# Fitting a nanobody to a helix end on a GIY-YIG nuclease family protein

How do you grip a surface made largely of charged side chains and exposed backbone, both of which are comfortable in water? That is the problem at this site on a bacterial GIY-YIG nuclease family protein, where a glutamate-rich helix runs out into a loop with only a few nonpolar patches. All structures here are computer models, and every effect on binding is a prediction from those models, not a measurement.

Target: MARRFVGLTDDPARREQDHNNPKDWKQRTFATEDEARRWMKELLEDPEFETGAGDRGWRYGYTYTIRPWTRE

Starting nanobody: QVQLQESGGGLVQAGGSLRLSCAAAGRTDDLLLMGWFRQAPGKEREFVGTMGWTTGRTYYADSVKGRFIISRDNAKNTVYLQMNSLKPEDTAVYYCAARVLSRVRGGEYGYWGQGTQVTVSS

Computed backbone of the complex, before any changes:
Amino acid sequence: MARRFVGLTDDPARREQDHNNPKDWKQRTFATEDEARRWMKELLEDPEFETGAGDRGWRYGYTYTIRPWTRE
Amino acid sequence: QVQLQESGGGLVQAGGSLRLSCAAAGRTDDLLLMGWFRQAPGKEREFVGTMGWTTGRTYYADSVKGRFIISRDNAKNTVYLQMNSLKPEDTAVYYCAARVLSRVRGGEYGYWGQGTQVTVSS
């Protein structure tokens, strides 16, 4: 199956670098932590998505496609 | 803390139908998706399909699209696999699997049933 990554962060610029600058980075913002956690949970109901150890924060959600050069 | 129990396997003629059930017990508030894998003798386990627990969206392997339908009983924590137009190539042990939020890292399925045999004869 194709593999996509989803995460939450308060610092998307740094987090994009942590993942080795994926080409298809997409992000959005959230008003509350509950909204962010629900959004992430619903994406993870799709078997194509996975996540990792996580970052501090929740104000930005992001996705990218996992590639051989990306760092998860 | 989720237990999965498959049922409904058996022997069926090619072209026939069979419905498998997977009942989930225990702590189901953490559930992200439930679905099905299968393993034929001498082959690697392969993805069959899943259903998102709250979204209800279904995803299928190409080999079963249009023939297999996943559904859920809203009153029970049970997911079904309706298998139609069965072929001898569908012969396998079918496993129910669940992905839960507390064990989702790396895309892994945290819980598995024991399997139910489906045999399709010609």

Residues are numbered sequentially along each chain, not by an antibody scheme. Changes are always in the nanobody, and each variant is compared with its parent, the best design up to that point.

## CDR1 and CDR2 around the helix end

The first variant has serine in place of Leu33 in CDR1 and tryptophan in place of Tyr59 in CDR2, and the result is a predicted gain. Leu33 packs against the target's Glu45 and Pro47, whereas serine only grazes Glu45. The larger ring at 59 keeps tyrosine's contacts with the target's Asp46 and Pro47 and extends to Glu45.

Nearby, the nanobody's Thr50 settles against Pro47, and its Arg99, already hydrogen-bonded to the target's Phe49 backbone, adds bonds to the backbone of Leu44 and Asp46. The smaller residue at 33 may let the surfaces close up, but neither change can be credited alone. This variant becomes the parent.

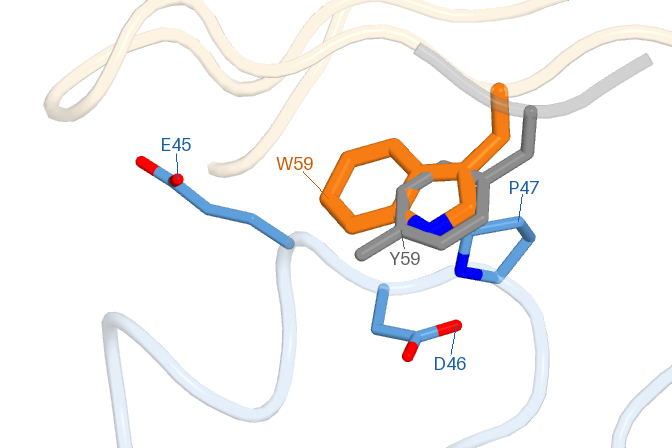
Tryptophan in place of Tyr59 beside Glu45, Asp46 and Pro47, with the old side chain gray, the new one orange and target residues blue. In every panel, a dashed line is a polar contact in that particular model; the text follows the consensus of the predictions, so the two can differ.

Phenylalanine in place of Leu32, with leucine back in place of Ser33, gives a large predicted loss. Leu32 rests on the target's Lys41 and Leu44. Phenylalanine keeps both contacts, and both new side chains pack against Glu45. However, the nanobody loses a backbone hydrogen bond from Asp29 to Lys41, the packing of Thr50 on Pro47 and the bond from Arg99 to Asp46. The added bulk may be propping the interface apart.

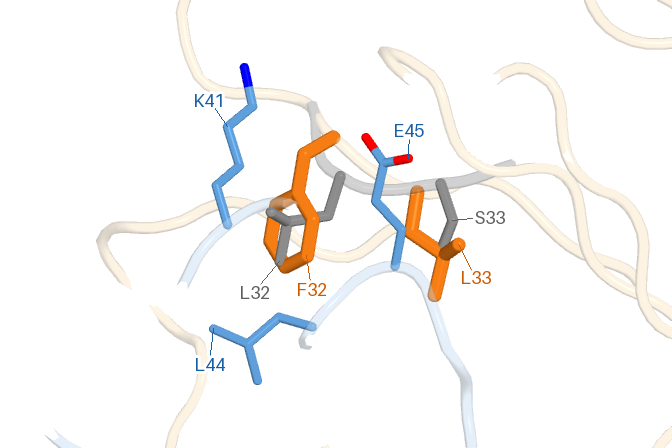
Phenylalanine in place of Leu32 and leucine in place of Ser33, with the target's Lys41, Leu44 and Glu45.

## CDR3 along the target loop

Serine in place of Gly107 brings a predicted gain. The glycine only brushes the target's Glu50, while serine makes a backbone-to-backbone hydrogen bond with Thr51 and a further bond to that residue's backbone. The nanobody's Val104 comes off Leu44, but pairing with the exposed loop seems to outweigh that. Ser107 is carried forward.

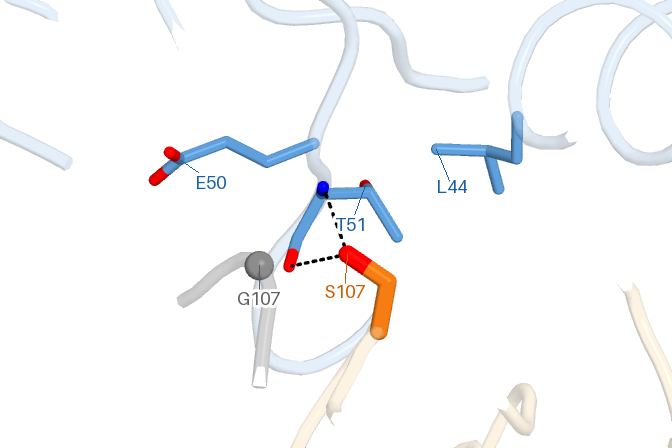
Serine in place of Gly107 near the target's Leu44, Glu50 and Thr51, with the old binder laid onto the new pose.

## CDR1 against Lys41 and Leu44

With aspartate in place of Leu32, the predicted loss is large. Aspartate forms a salt bridge with the target's Lys41 and still touches Leu44, but the nanobody's Asp29 loses its bond to Lys41. An exposed salt bridge probably does not repay the cost of putting a carboxylate against a nonpolar patch.

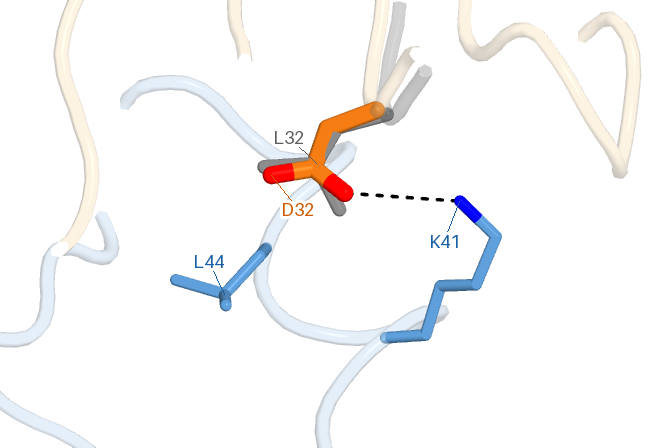
Aspartate in place of Leu32, with the target's Lys41 and Leu44.

Lysine in place of Leu32, together with valine in place of Thr54 in CDR2, also produces a large predicted loss. Valine keeps threonine's backbone bond to the target's Glu45. The lysine touches Leu44 but not Lys41, perhaps because the like charges avoid each other. The nanobody also loses the Asp29 bond and both bonds from Ser107 to Thr51.

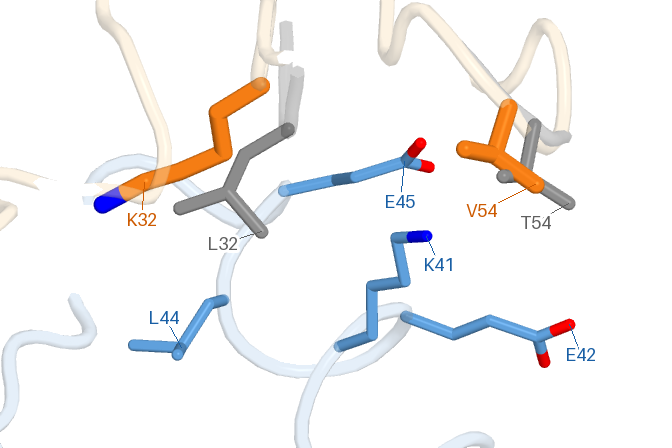
Lysine in place of Leu32 and valine in place of Thr54, with the target's Lys41, Glu42, Leu44 and Glu45.

The next variant puts tryptophan in place of Leu32 and asparagine in place of Thr50 in CDR2, for a large predicted loss. Tryptophan lies on the target's Leu44 and Glu45, leaving Lys41. Asparagine stays on Pro47 and adds a bond to the Glu45 backbone. The whole pose shifts, however, costing the Asp29 bond, Arg99's bond to Asp46 and Ser107's backbone pairing with Thr51. New hydrogen bonds apparently do not make up for the displaced ones.

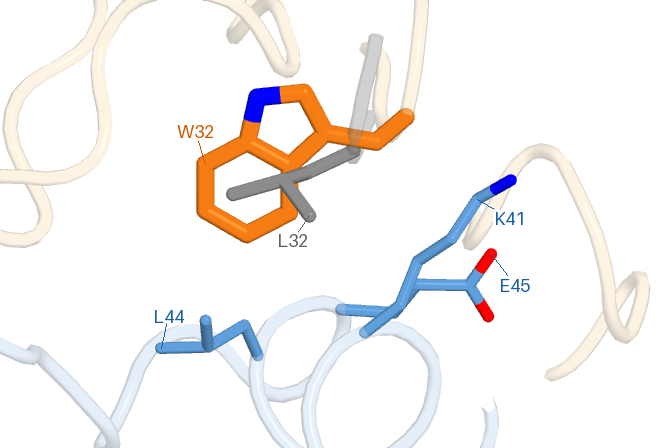
Tryptophan in place of Leu32, with the target's Lys41, Leu44 and Glu45.

## CDR3 and the residues flanking the loop

Arginine in place of Gly106 leads to a predicted loss. Glycine sits lightly against the target's Thr51, Gly52 and Ala53, and arginine only skims Thr51. Next door, Ser107 loses its backbone pairing with Thr51, so the glycine may matter for the shape it allows CDR3 to take.

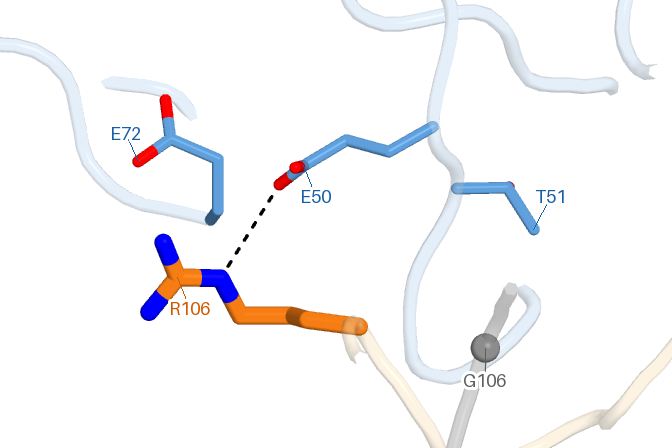
Arginine in place of Gly106 near the target's Glu50, Thr51 and Glu72, with the old binder laid onto the new pose.

Combining tyrosine in place of Trp59 with proline in place of Gly106 gives a large predicted loss. Tyrosine keeps the target's Asp46 and Pro47 but gives up Glu45, and proline makes no stable contact. The nanobody loses Ser107's backbone pairing, the Asp29 bond and Thr55's packing on Glu45. Proline's restricted backbone is a plausible culprit.

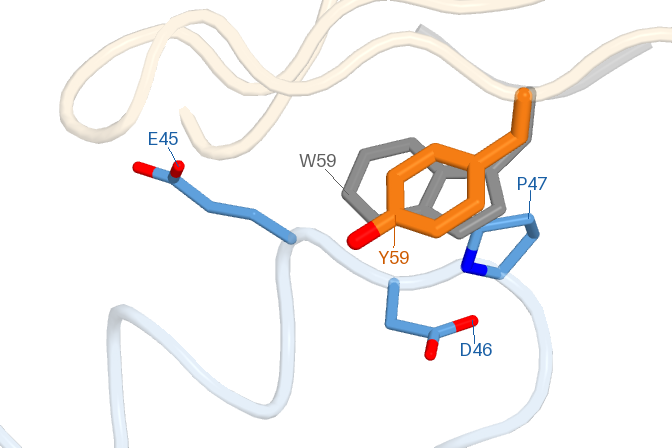
Tyrosine in place of Trp59, with the target's Glu45, Asp46 and Pro47.

A large predicted loss follows from arginine in place of Ser107. Serine's bonds to the target's Thr51 give way to packing on Arg3 and Glu50 and a backbone bond to Glu50, while the nanobody's Arg99 lets go of Asp46. The new positive charge also sits close to Arg3, which probably adds repulsion.

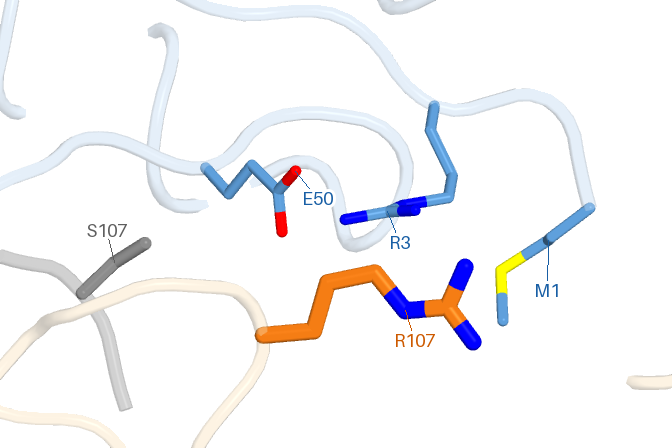
Arginine in place of Ser107 near the target's Met1, Arg3 and Glu50, with the old binder laid onto the new pose.

Glutamate in place of Arg99, earlier in CDR3, causes a large predicted loss. Arginine bonds to the backbone of the target's Leu44, Asp46 and Phe49, whereas glutamate merely grazes Leu44. Backbone carbonyls at a helix's C-terminal end typically welcome hydrogen-bond donors and positive charge, and a carboxylate offers neither.

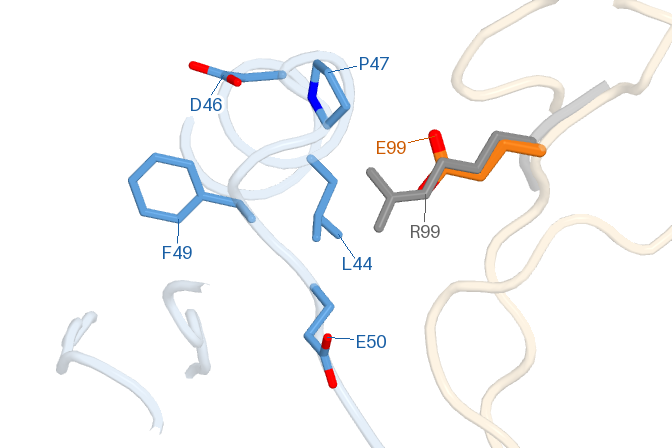
Glutamate in place of Arg99, with the target's Leu44, Asp46, Pro47, Phe49 and Glu50.

## Packing and backbone bonds where the helix meets the loop

Tyrosine in place of Trp59, this time with alanine in place of Val104 in CDR3, leaves predicted binding about the same. Tyrosine again loses the target's Glu45 while keeping Asp46 and Pro47, and alanine, like valine, hardly reaches Ala53. Unless the changes offset each other, either ring serves at 59, which points to Pro106 as the trouble in the earlier pair. The parent stays as it is.

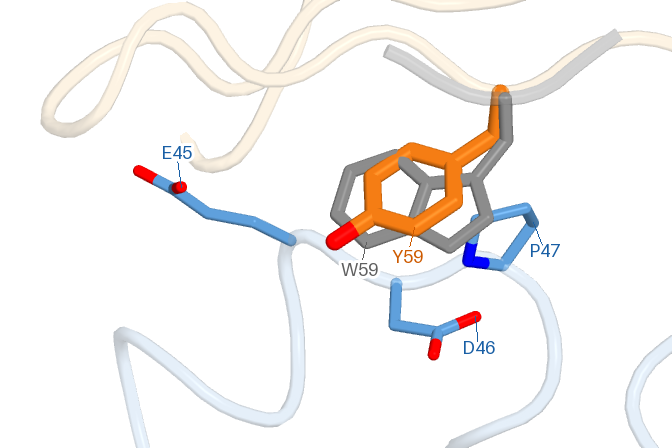
Tyrosine in place of Trp59, beside the target's Glu45, Asp46 and Pro47.

Proline in place of Leu32 gives a predicted loss, though a smaller one than the other variants at this position. Like leucine, it packs on the target's Lys41 and Leu44, and the Asp29 bond survives, which may explain the milder result. Over in CDR3, Ser107 loses both bonds to Thr51, for reasons the local contacts do not reveal.

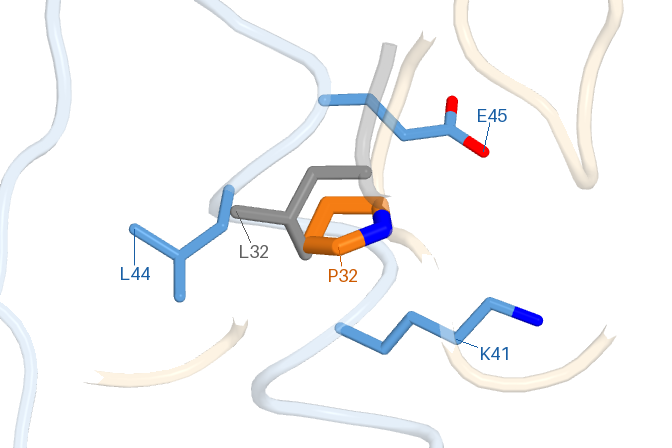
Proline in place of Leu32, with the target's Lys41, Leu44 and Glu45.

Serine in place of both Arg99 and Val104 yields a predicted loss. Ser104 is as marginal against the target's Ala53 as valine is. Ser99 has no lasting contact, so the bonds to Leu44, Asp46 and Phe49 vanish. Serine can donate a hydrogen bond but is probably too short to deliver it here.

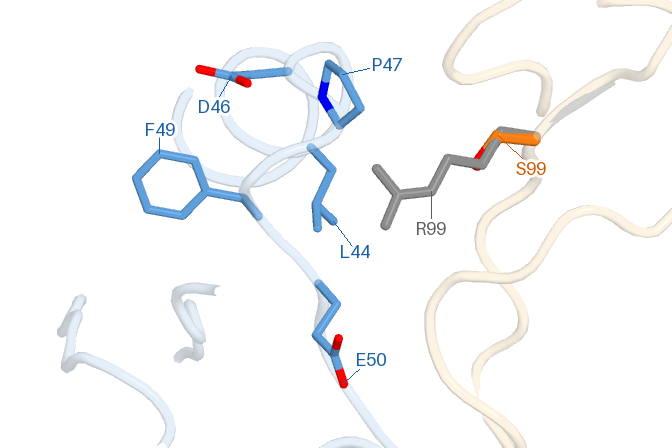
Serine in place of Arg99, with the target's Leu44, Asp46, Pro47, Phe49 and Glu50.

For histidine in place of Trp53 in CDR2 plus lysine in place of Arg99, the outcome is a predicted gain. Histidine keeps the backbone bond to the target's Glu45, and lysine reaches the same backbone groups of Leu44, Asp46 and Phe49. Its compact ammonium group may fit among them better, but the unchanged contacts neither explain the gain nor show which change supplies it. Both pass into the new parent.

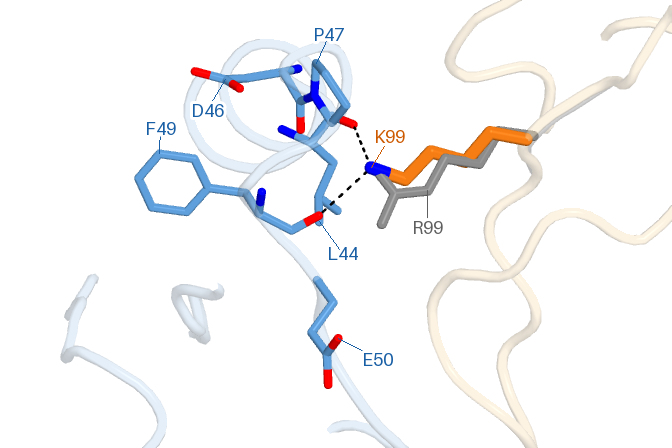
Lysine in place of Arg99, with the target's Leu44, Asp46, Pro47, Phe49 and Glu50.

## CDR2 at Glu45 and CDR3 at the loop

Aspartate in place of Thr55, paired with arginine in place of Gly106, results in a predicted loss. Thr55 packs on the target's Glu42 and Glu45 and bonds to Glu45 through both backbone and side chain. Aspartate gives all that up and puts a negative charge beside Glu45. Arg106 packs on Gly52, while the nanobody's Arg105 ends up near the target's Arg37. Arg106 already gives a predicted loss alone, so the aspartate's share is uncertain.

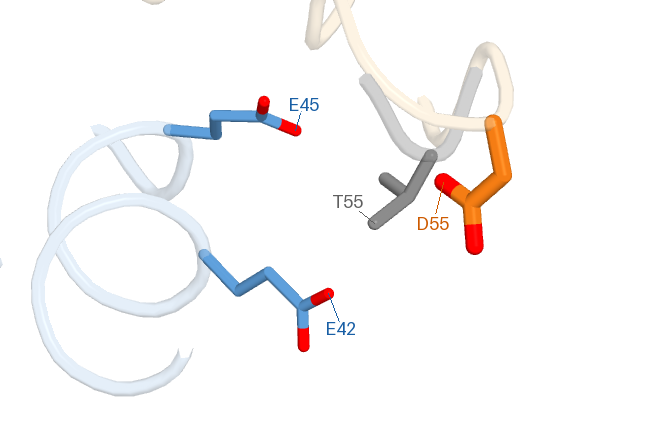
Aspartate in place of Thr55, with the target's Glu42 and Glu45.

Valine in place of Thr54, now by itself, makes no appreciable predicted difference and is not kept. The bond to the target's Glu45 comes from the nanobody's backbone and survives removal of the hydroxyl. This suggests that Lys32 drives the loss in the earlier pair.

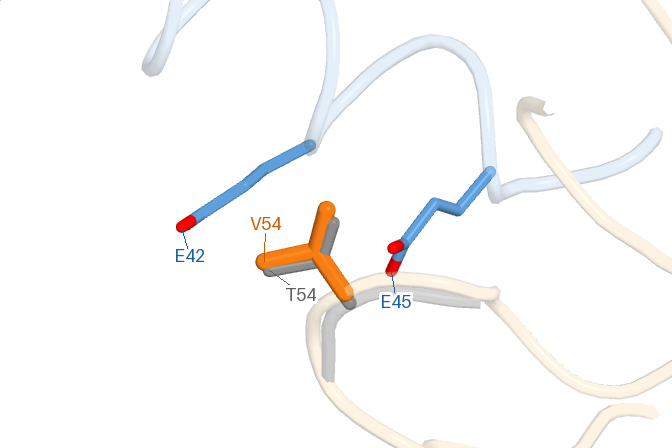
Valine in place of Thr54, with the target's Glu42 and Glu45.

Serine in place of Gly106 comes out as a predicted loss. Of glycine's light contacts with the target's Thr51, Gly52 and Ala53, only Thr51 remains, and Ser107 loses its backbone pairing. Since even a small side chain is costly, glycine's backbone freedom may be what counts.

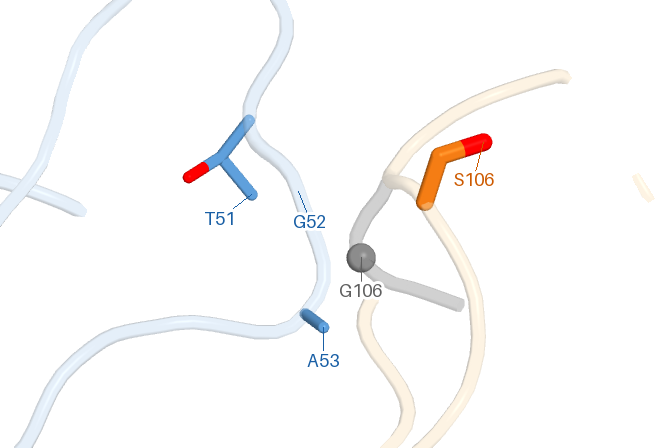
Serine in place of Gly106, with the target's Thr51, Gly52 and Ala53.

Tyrosine in place of His53 and isoleucine in place of Lys99 together give a large predicted loss. Tyrosine preserves the backbone bond to the target's Glu45. Isoleucine has no side-chain donor and makes no dependable contact, so the missing bonds to Leu44, Asp46 and Phe49 are the likelier cause.

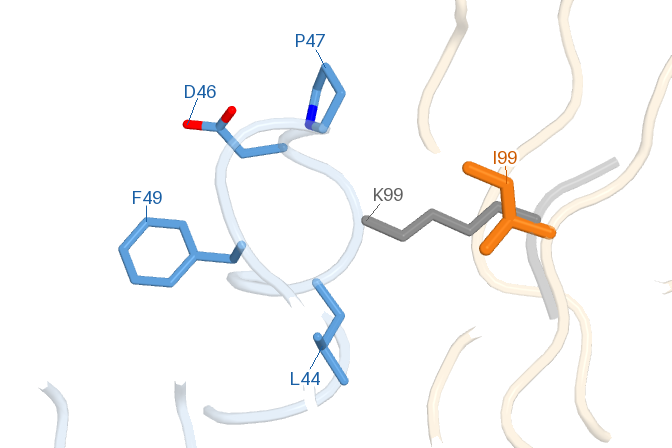
Isoleucine in place of Lys99, with the target's Leu44, Asp46, Pro47 and Phe49.

## The whole interface

The best design carries Ser33, His53, Trp59, Lys99 and Ser107. It shows a large predicted gain over the start, and its interface is modelled with confidence.

Final nanobody: QVQLQESGGGLVQAGGSLRLSCAAAGRTDDLLSMGWFRQAPGKEREFVGTMGHTTGRTWYADSVKGRFIISRDNAKNTVYLQMNSLKPEDTAVYYCAAKVLSRVRGSEYGYWGQGTQVTVSS

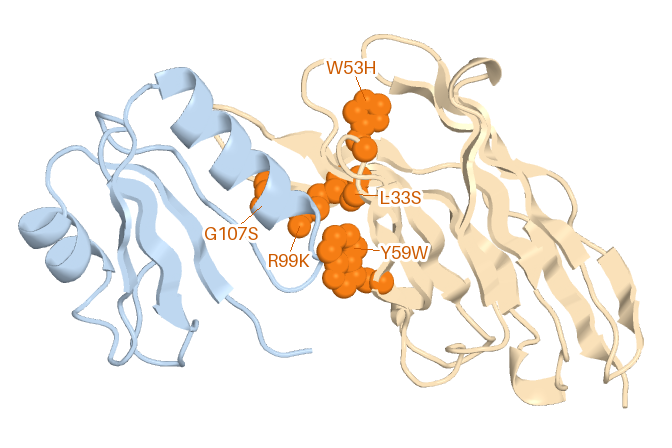
The final complex, with the target pale blue, the nanobody pale orange and side chains that differ from the start shown as orange spheres.

The predictions favor a binder that satisfies this target's exposed backbone. That means a long, positive donor at nanobody position 99, lysine or arginine, for the target's Leu44, Asp46 and Phe49. It also means serine at 107 to pair with Thr51, with glycine beside it at 106.

On the helix, they favor leucine at 32 against the target's Lys41 and Leu44, with the nanobody's Asp29 backbone bond intact, and Thr55 against Glu42 and Glu45. An aromatic ring at 59 covers Asp46 and Pro47, and serine at 33 accompanies a gain, though it is never tested alone. Positions 53 and 54 bond through their backbone and, like 104, appear more tolerant.

The things to avoid are charged, aromatic or proline residues at 32, short, nonpolar or acidic ones at 99, any replacement of Gly106, and like charges beside the target's Arg3 or Glu45. In these models, a new contact seldom pays if it disturbs the backbone hydrogen bonds already in place.